Side-chain changes in a minibinder against archaeal archease

The chosen site on archease, a protein from Archaea, poses a problem of mixed chemistry. Hydrophobic side chains lie among acids and amides on a helical surface, next to loops that carry both positive and negative charge. A binder must cover the nonpolar patches without stranding the polar groups around them. All structures and binding effects described here were computed, and none was measured.

Target sequence: MRAMQKRLSPAVKKGVVEGMSGTCGGFELLPHTADIMVRAKGRSIEEAFSNAAVGMYEVMTSVASIEPLEDREVVAEGFDLENLLYNFLENLLVLLDTEGFLVSRVKSLRISKTEEGYRLTAVVSGERFSPDKHESRVLVKAITYHEMRIYREDNCYVVEYVPDI

Starting binder, 64 residues: PPYKLDFNHNFGYLEKLVKFLGSAEAAREVLLQKLLIPGREDGVPEEEIRRLVDAVYEEYARRQ

Modelled complex:
């Protein structure tokens, strides 16, 4: 188990959800000093947010080992897209901290504009953590705004953030 | 202090836990275990973590 090591090797691991184009999908984990940056892409902001969420779990375990056996509804609000992303990811950490719930797939995710900002509703799929089944790498202890960016690149939405590990 | 030990951060996280669990006492326990659990390698004394959680919980309770 590599839970004690906070930095990635030079061979940065890519997520298995990368699309056929190889440019507007999936996520990658990038070295960032003693931490890890999640960089996710999508053809829509919803897809980029979805891939960013799954990437968070790849930091902590092998997403491939998480079976999509149970669903959970997640709702978040934010006054801008960065605040929305922060609250969405933090609400996923609440599921982890309260139920041990690991996410391997986002079944649906919708972002709507509201009078005060944005609302996100998602259905995520996964299962509860089991030490006999799921690898323990490092724990995401908090979401931060450090290096959090949401931008467009070559017709893709890109989401980057550095969780506190 | 490290962000994960910041009072304001943990106060906000406690609020989310209370909303999710429907119980301030249950939320306090989850927050405590989150901060005490094996894997905190920073050498922070357990007593310091307990004092932080107590302070966060007392502030939450005061605002109710």
């Amino acid at each position: 188990m590599r839970a004690m090591q906070k930095r990635l090797s030079p061979a940065v691991k890519k997520g298995v959800v990368e699309g056929m184009s190889g440019t507007c999908g999936g996520f990658e984990l990038l070295p960032h000093t003693a931490d890890i940056m999640v960089r996710a892409k999508g053809r829509s902001i919803e897809e980029a947010f979805s891939n960013a969420a799954v990437g968070m779990y790849e930091v902590m375990t092998s997403v491939a080992s998480i079976e999509p056996l149970e669903d959970r509804e997640v709702v978040a609000e934010g006054f801008d897209l960065e605040n929305l992303l922060y609250n969405f990811l933090e609400n996923l950490l609440v599921l982890l901290d309260t139920e041990g719930f690991l996410v391997s797939r986002v079944k649906s995710l919708r972002i709507s504009k509201t009078e005060e900002g944005y609302r996100l509703t998602a259905v995520v799929s996964g299962e509860r953590f089991s030490p006999d089944k799921h690898e323990s790498r490092v724990l995401v202890k908090a979401i931060t705004y450090h290096e959090m960016r949401i931008y467009r690149e070559d017709n893709c939405y890109v989401v980057e953030y550095v969780p506190d590990i | 202090p490290p962000y994960k030990l910041d009072f304001n951060h943990n106060f906000g996280y406690l609020e989310k836990l209370v909303k999710f669990l429907g119980s301030a006492e249950a939320a306090r326990e989850v927050l405590l275990q989150k901060l005490l659990i094996p894997g905190r390698e920073d050498g922070v004394p357990e007593e310091e973590i307990r004092r932080l959680v107590d302070a966060v919980y007392e502030e939450y309770a005061r605002r109710q």

In the starting model, the binder's first helix set Y13, K16, L17, F20 and L21 against the target's helical surface around V94. V30 and K34, on its second helix, met target D97, while its N-terminal loop reached target Y86 and the loop around K141. Each round altered the best design so far and was compared with it.

1. F20M left predicted binding essentially unchanged and was not kept. Methionine lay against the target's V94, L95 and T98 just as phenylalanine had, suggesting that a flexible nonpolar chain could cover this patch about as well as a ring.

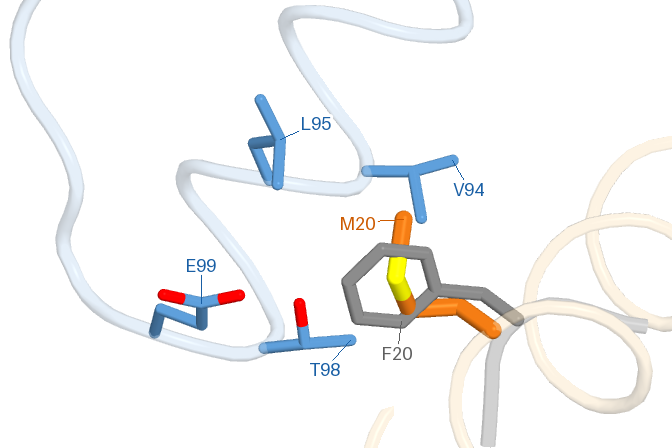
F20M beside target V94, L95, T98 and E99, with the old side chain gray, the new one orange and target residues blue, as in all close-ups. Throughout, dashed lines are the polar contacts of just the one model drawn; the discussion ignores those that don't recur across predictions.

2. K16L sharply reduced predicted binding. The lysine, on the binder's first helix, had formed a salt bridge with target E90 and hydrogen bonds to N87 and N91. Leucine can do neither, which may explain why no reliable bound structure emerged.

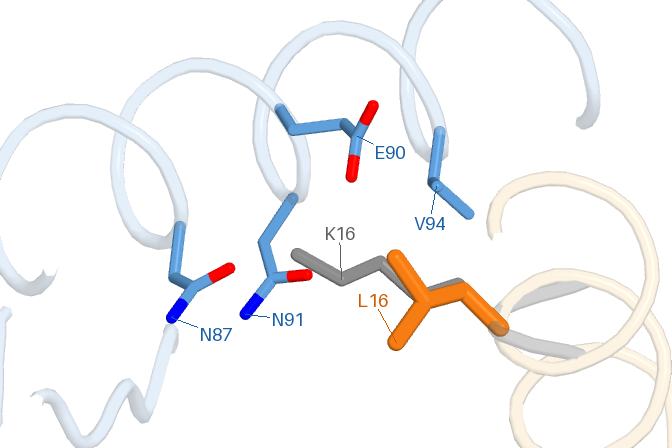
K16L laid onto the earlier design's pose, near target N87, E90, N91 and V94.

3. L17R was strongly disfavored by the calculation. Leucine had rested on the target's V94, whereas the arginine variant could not be placed with confidence. A long, charged side chain probably suited this nonpolar contact poorly, despite the acids nearby.

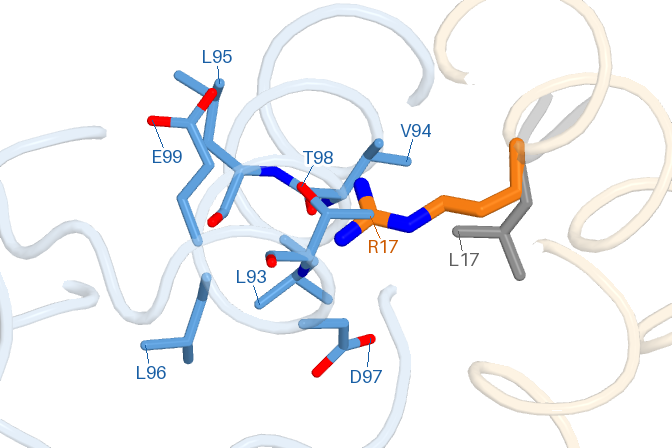
L17R superimposed on the earlier design's pose, with target residues L93 to E99.

4. With K16W, predicted binding fell steeply and the modelled complex was uncertain. Tryptophan can donate a hydrogen bond, but it is bulky and uncharged, and presumably could not replace lysine among the target's N87, E90 and N91.

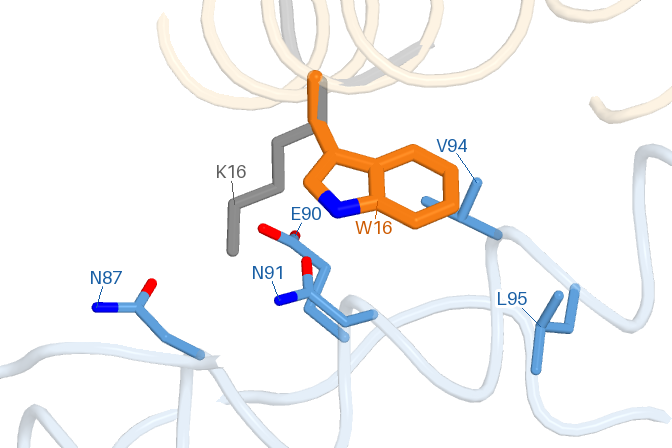
K16W overlaid on the earlier design's pose, near target N87, E90, N91, V94 and L95.

5. Y13W greatly reduced predicted binding, leaving no dependable pose. The binder's tyrosine had lain against target E90 and V94 while hydrogen bonding to D97 and the backbone of L93 and V94. The larger indole, lacking a hydroxyl, was probably unable to reproduce that arrangement.

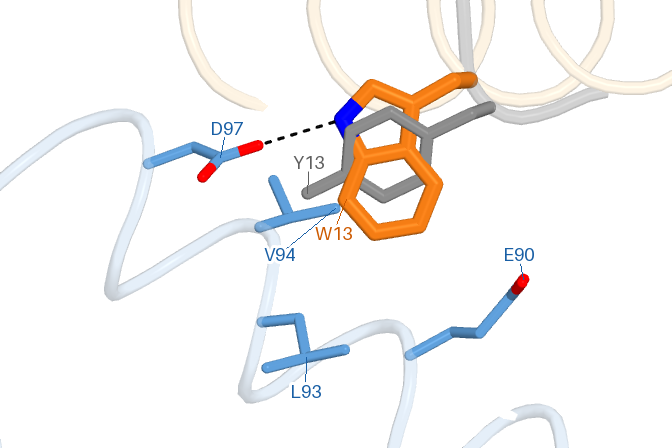
Y13W with target E90, L93, V94 and D97.

6. The calculation disfavored L21K+V30L. On the binder's first helix, K21 retained the leucine's contact with target T98. On the second, L30 touched T98 instead of D97, and K34 stopped packing against D97. Either the added charge or the altered packing could have been responsible.

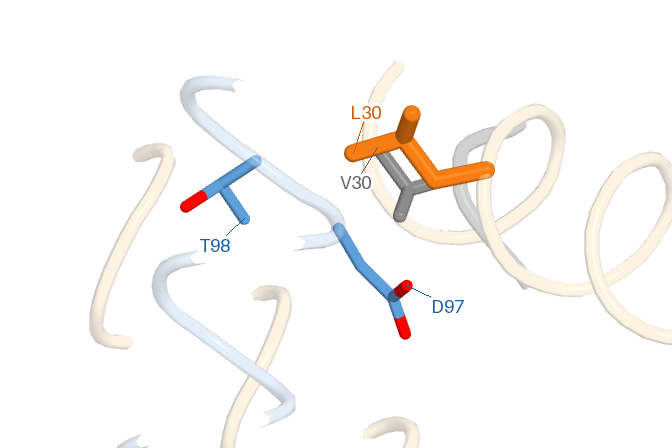
V30L with target D97 and T98.

7. Predicted binding was much reduced by V30E+R40E, and no trustworthy pose was found. Binder V30 had sat against target D97, where a glutamate would be expected to meet repulsion. R40 had no persistent target contact, but reversing its charge may also have mattered.

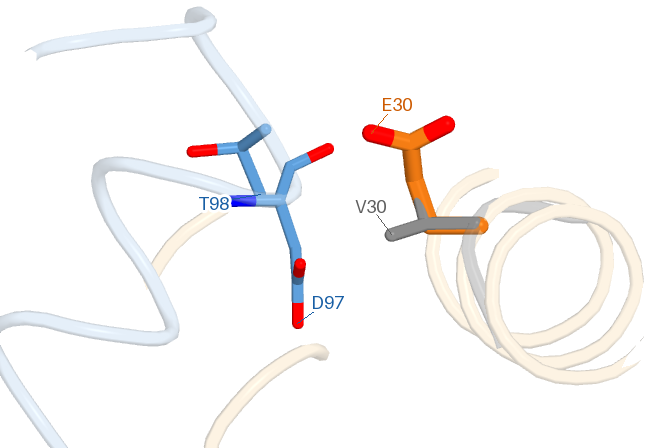
V30E laid onto the earlier design's pose, beside target D97 and T98.

8. K16M was heavily disfavored by the calculation and gave no credible complex. Methionine approximates the length and flexibility of lysine without its ammonium group. Together with the leucine and tryptophan results, this suggested that the target's E90 and neighboring amides needed a charged hydrogen-bond donor.

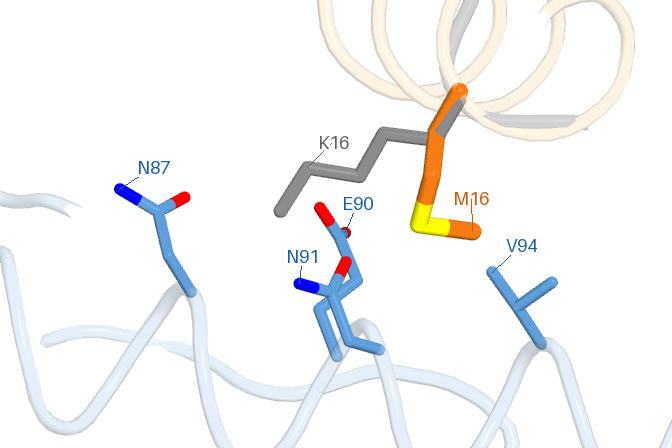
K16M superimposed on the earlier design's pose, near target N87, E90, N91 and V94.

9. Y13H reduced predicted binding by a wide margin. Histidine hydrogen bonded to target E90 and D97 but gave up the tyrosine's packing and backbone bonds, and binder K16 lost its salt bridge to E90. New contacts from binder H9 to target Y86 and A142 did not compensate. With both a smaller and a larger ring disfavored, the position appeared to need tyrosine's particular shape and hydroxyl.

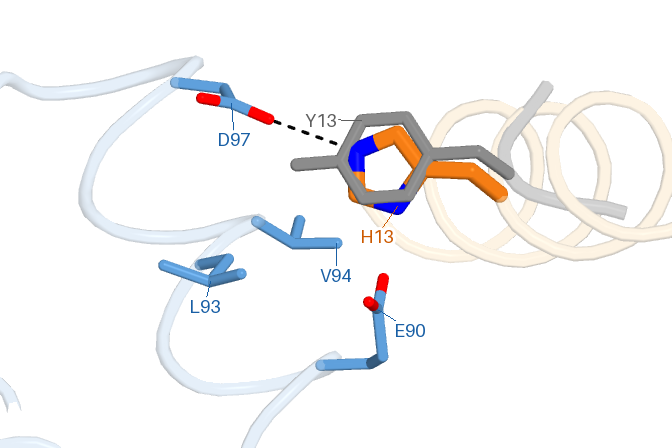
Y13H with target E90, L93, V94 and D97.

10. For Y13H+F20L, predicted binding was far lower, and the binder's placement was unresolved. The pair removed both the tyrosine's hydrogen bonds and the ring covering target V94, L95 and T98. Since Y13H was already costly alone, little could be inferred about leucine at position 20.

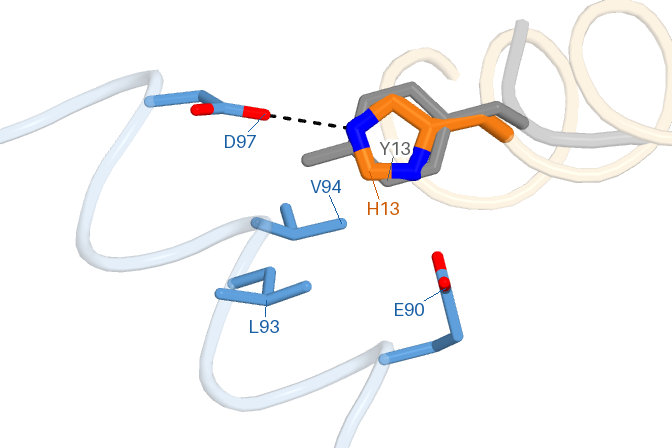
Y13H in the paired variant, with target E90, L93, V94 and D97.

11. F20Y improved predicted binding and became the best design so far. The ring stayed on the target's V94, L95 and T98, while the new hydroxyl hydrogen bonded to E99. Binder H9 also bonded to target Y86, and binder Y13 gained packing against L93. The likely benefit was engaging an acid at the edge of the patch without sacrificing nonpolar coverage.

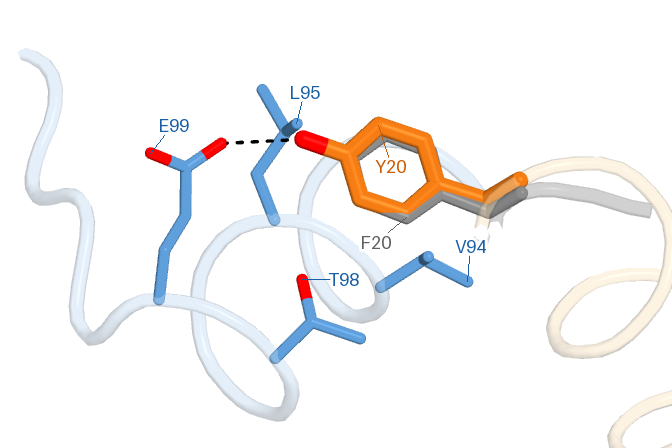
F20Y with target V94, L95, T98 and E99.

12. L17F, made on the Y20 design, markedly reduced predicted binding. Phenylalanine extended beyond target V94 to D97 and T98, but the binder shifted. Its Y3 lost contact with target T144, H9 its bond to Y86, and Y13 its bond to the L93 backbone. As with arginine, the side chain may have been too large for the space leucine filled.

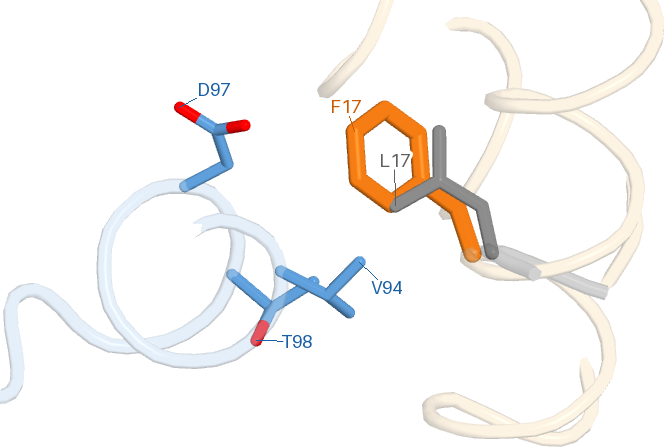
L17F with target V94, D97 and T98.

13. Y20M+E41R was disfavored by the calculation. Methionine lost the bond to target E99 and the contact with L95, and binder L17 slipped off V94. On the second helix, where E41 had made no lasting contact, arginine bonded to the backbone of target I165 but approached the like-charged K141. The earlier results at position 20 pointed to a cost from losing tyrosine, to which repulsion may have added.

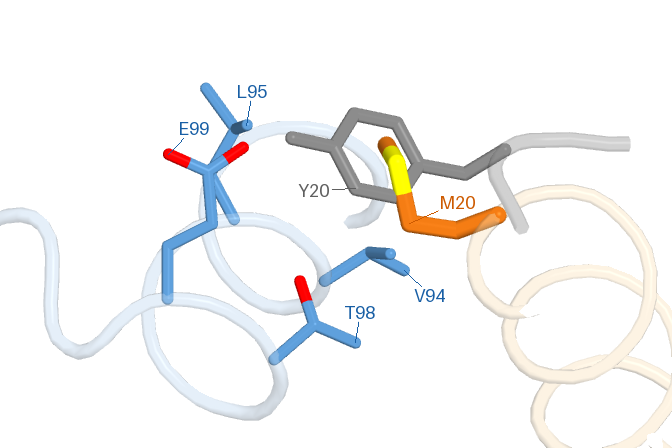
Y20M with target V94, L95, T98 and E99.

14. Predicted binding was improved by K4Y+R40K, and both changes were carried forward. In the binder's N-terminal loop, K4 had formed a salt bridge with target D164 but lay close to the positive K141. Tyrosine kept the packing on K141 without that repulsion, and its backbone hydrogen bonded to D164. Binder P38 gained contact with target L139, and binder D42 paired with K141. Position 40 had no regular target contact before or after, so Y4 was the more plausible cause, although neither change was tested alone.

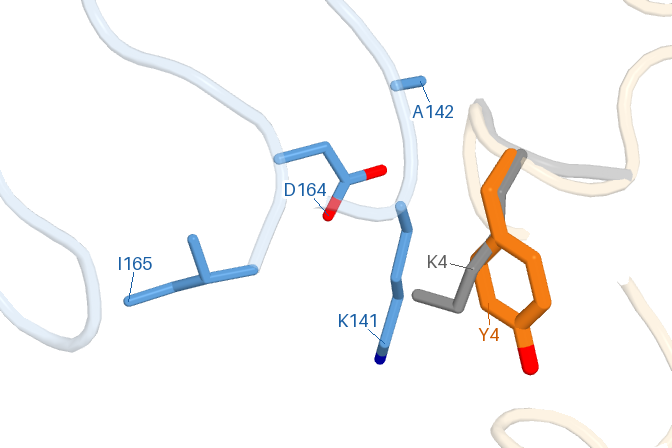
K4Y with target K141, A142, D164 and I165.

15. K34R+P45S made no appreciable difference to predicted binding and was not retained. Arginine preserved the lysine's packing and salt bridge with target D97 and added bonds to the backbone of V140 and K141. Binder loop position 45 made no sustained contact with either side chain. Either basic residue seemed adequate opposite D97.

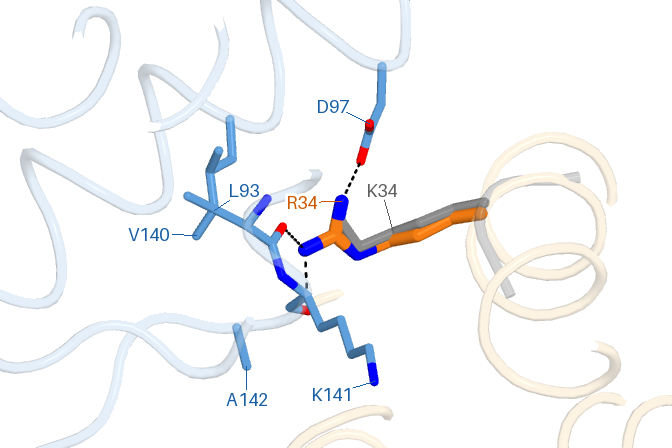
K34R with target L93, D97, V140, K141 and A142.

16. K34D reduced predicted binding. Aspartate still touched the target's D97, but a salt bridge had become an encounter between like charges. Given the tolerance of arginine, positive charge was probably what this binder position chiefly supplied.

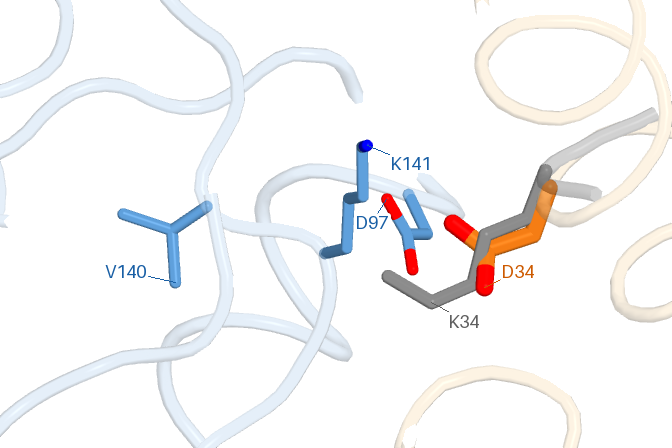
K34D with target D97, V140 and K141.

The best design overall was that of round 14, which carried K4Y+F20Y+R40K. Its predicted binding was greatly improved over the start, and its interface was modelled with confidence.

Final binder: PPYYLDFNHNFGYLEKLVKYLGSAEAAREVLLQKLLIPGKEDGVPEEEIRRLVDAVYEEYARRQ

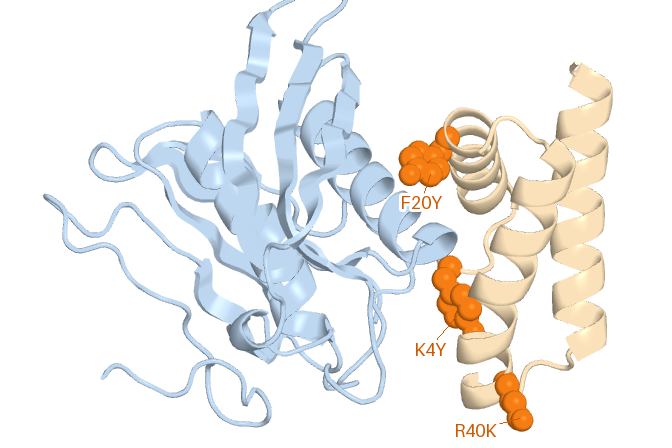
The final complex, with the target pale blue, the binder pale orange and side chains that differ from the start as orange spheres.

For this target, the predictions favored an interface carried by the binder's first helix. They called for tyrosine at 13 to bond with target D97 and the nearby backbone, lysine at 16 for E90 and N87, a leucine-sized nonpolar residue at 17 on V94, and tyrosine at 20 to cover V94, L95 and T98 while reaching E99. On the second helix, they favored lysine or arginine at 34 opposite D97. Less firmly, because the changes came in pairs, they supported keeping binder L21 and V30 and placing tyrosine at 4 against target K141. They argued against other rings at 13, uncharged hydrophobic residues at 16, greater bulk at 17 and acids facing D97, and tentatively against positive charge beside K141.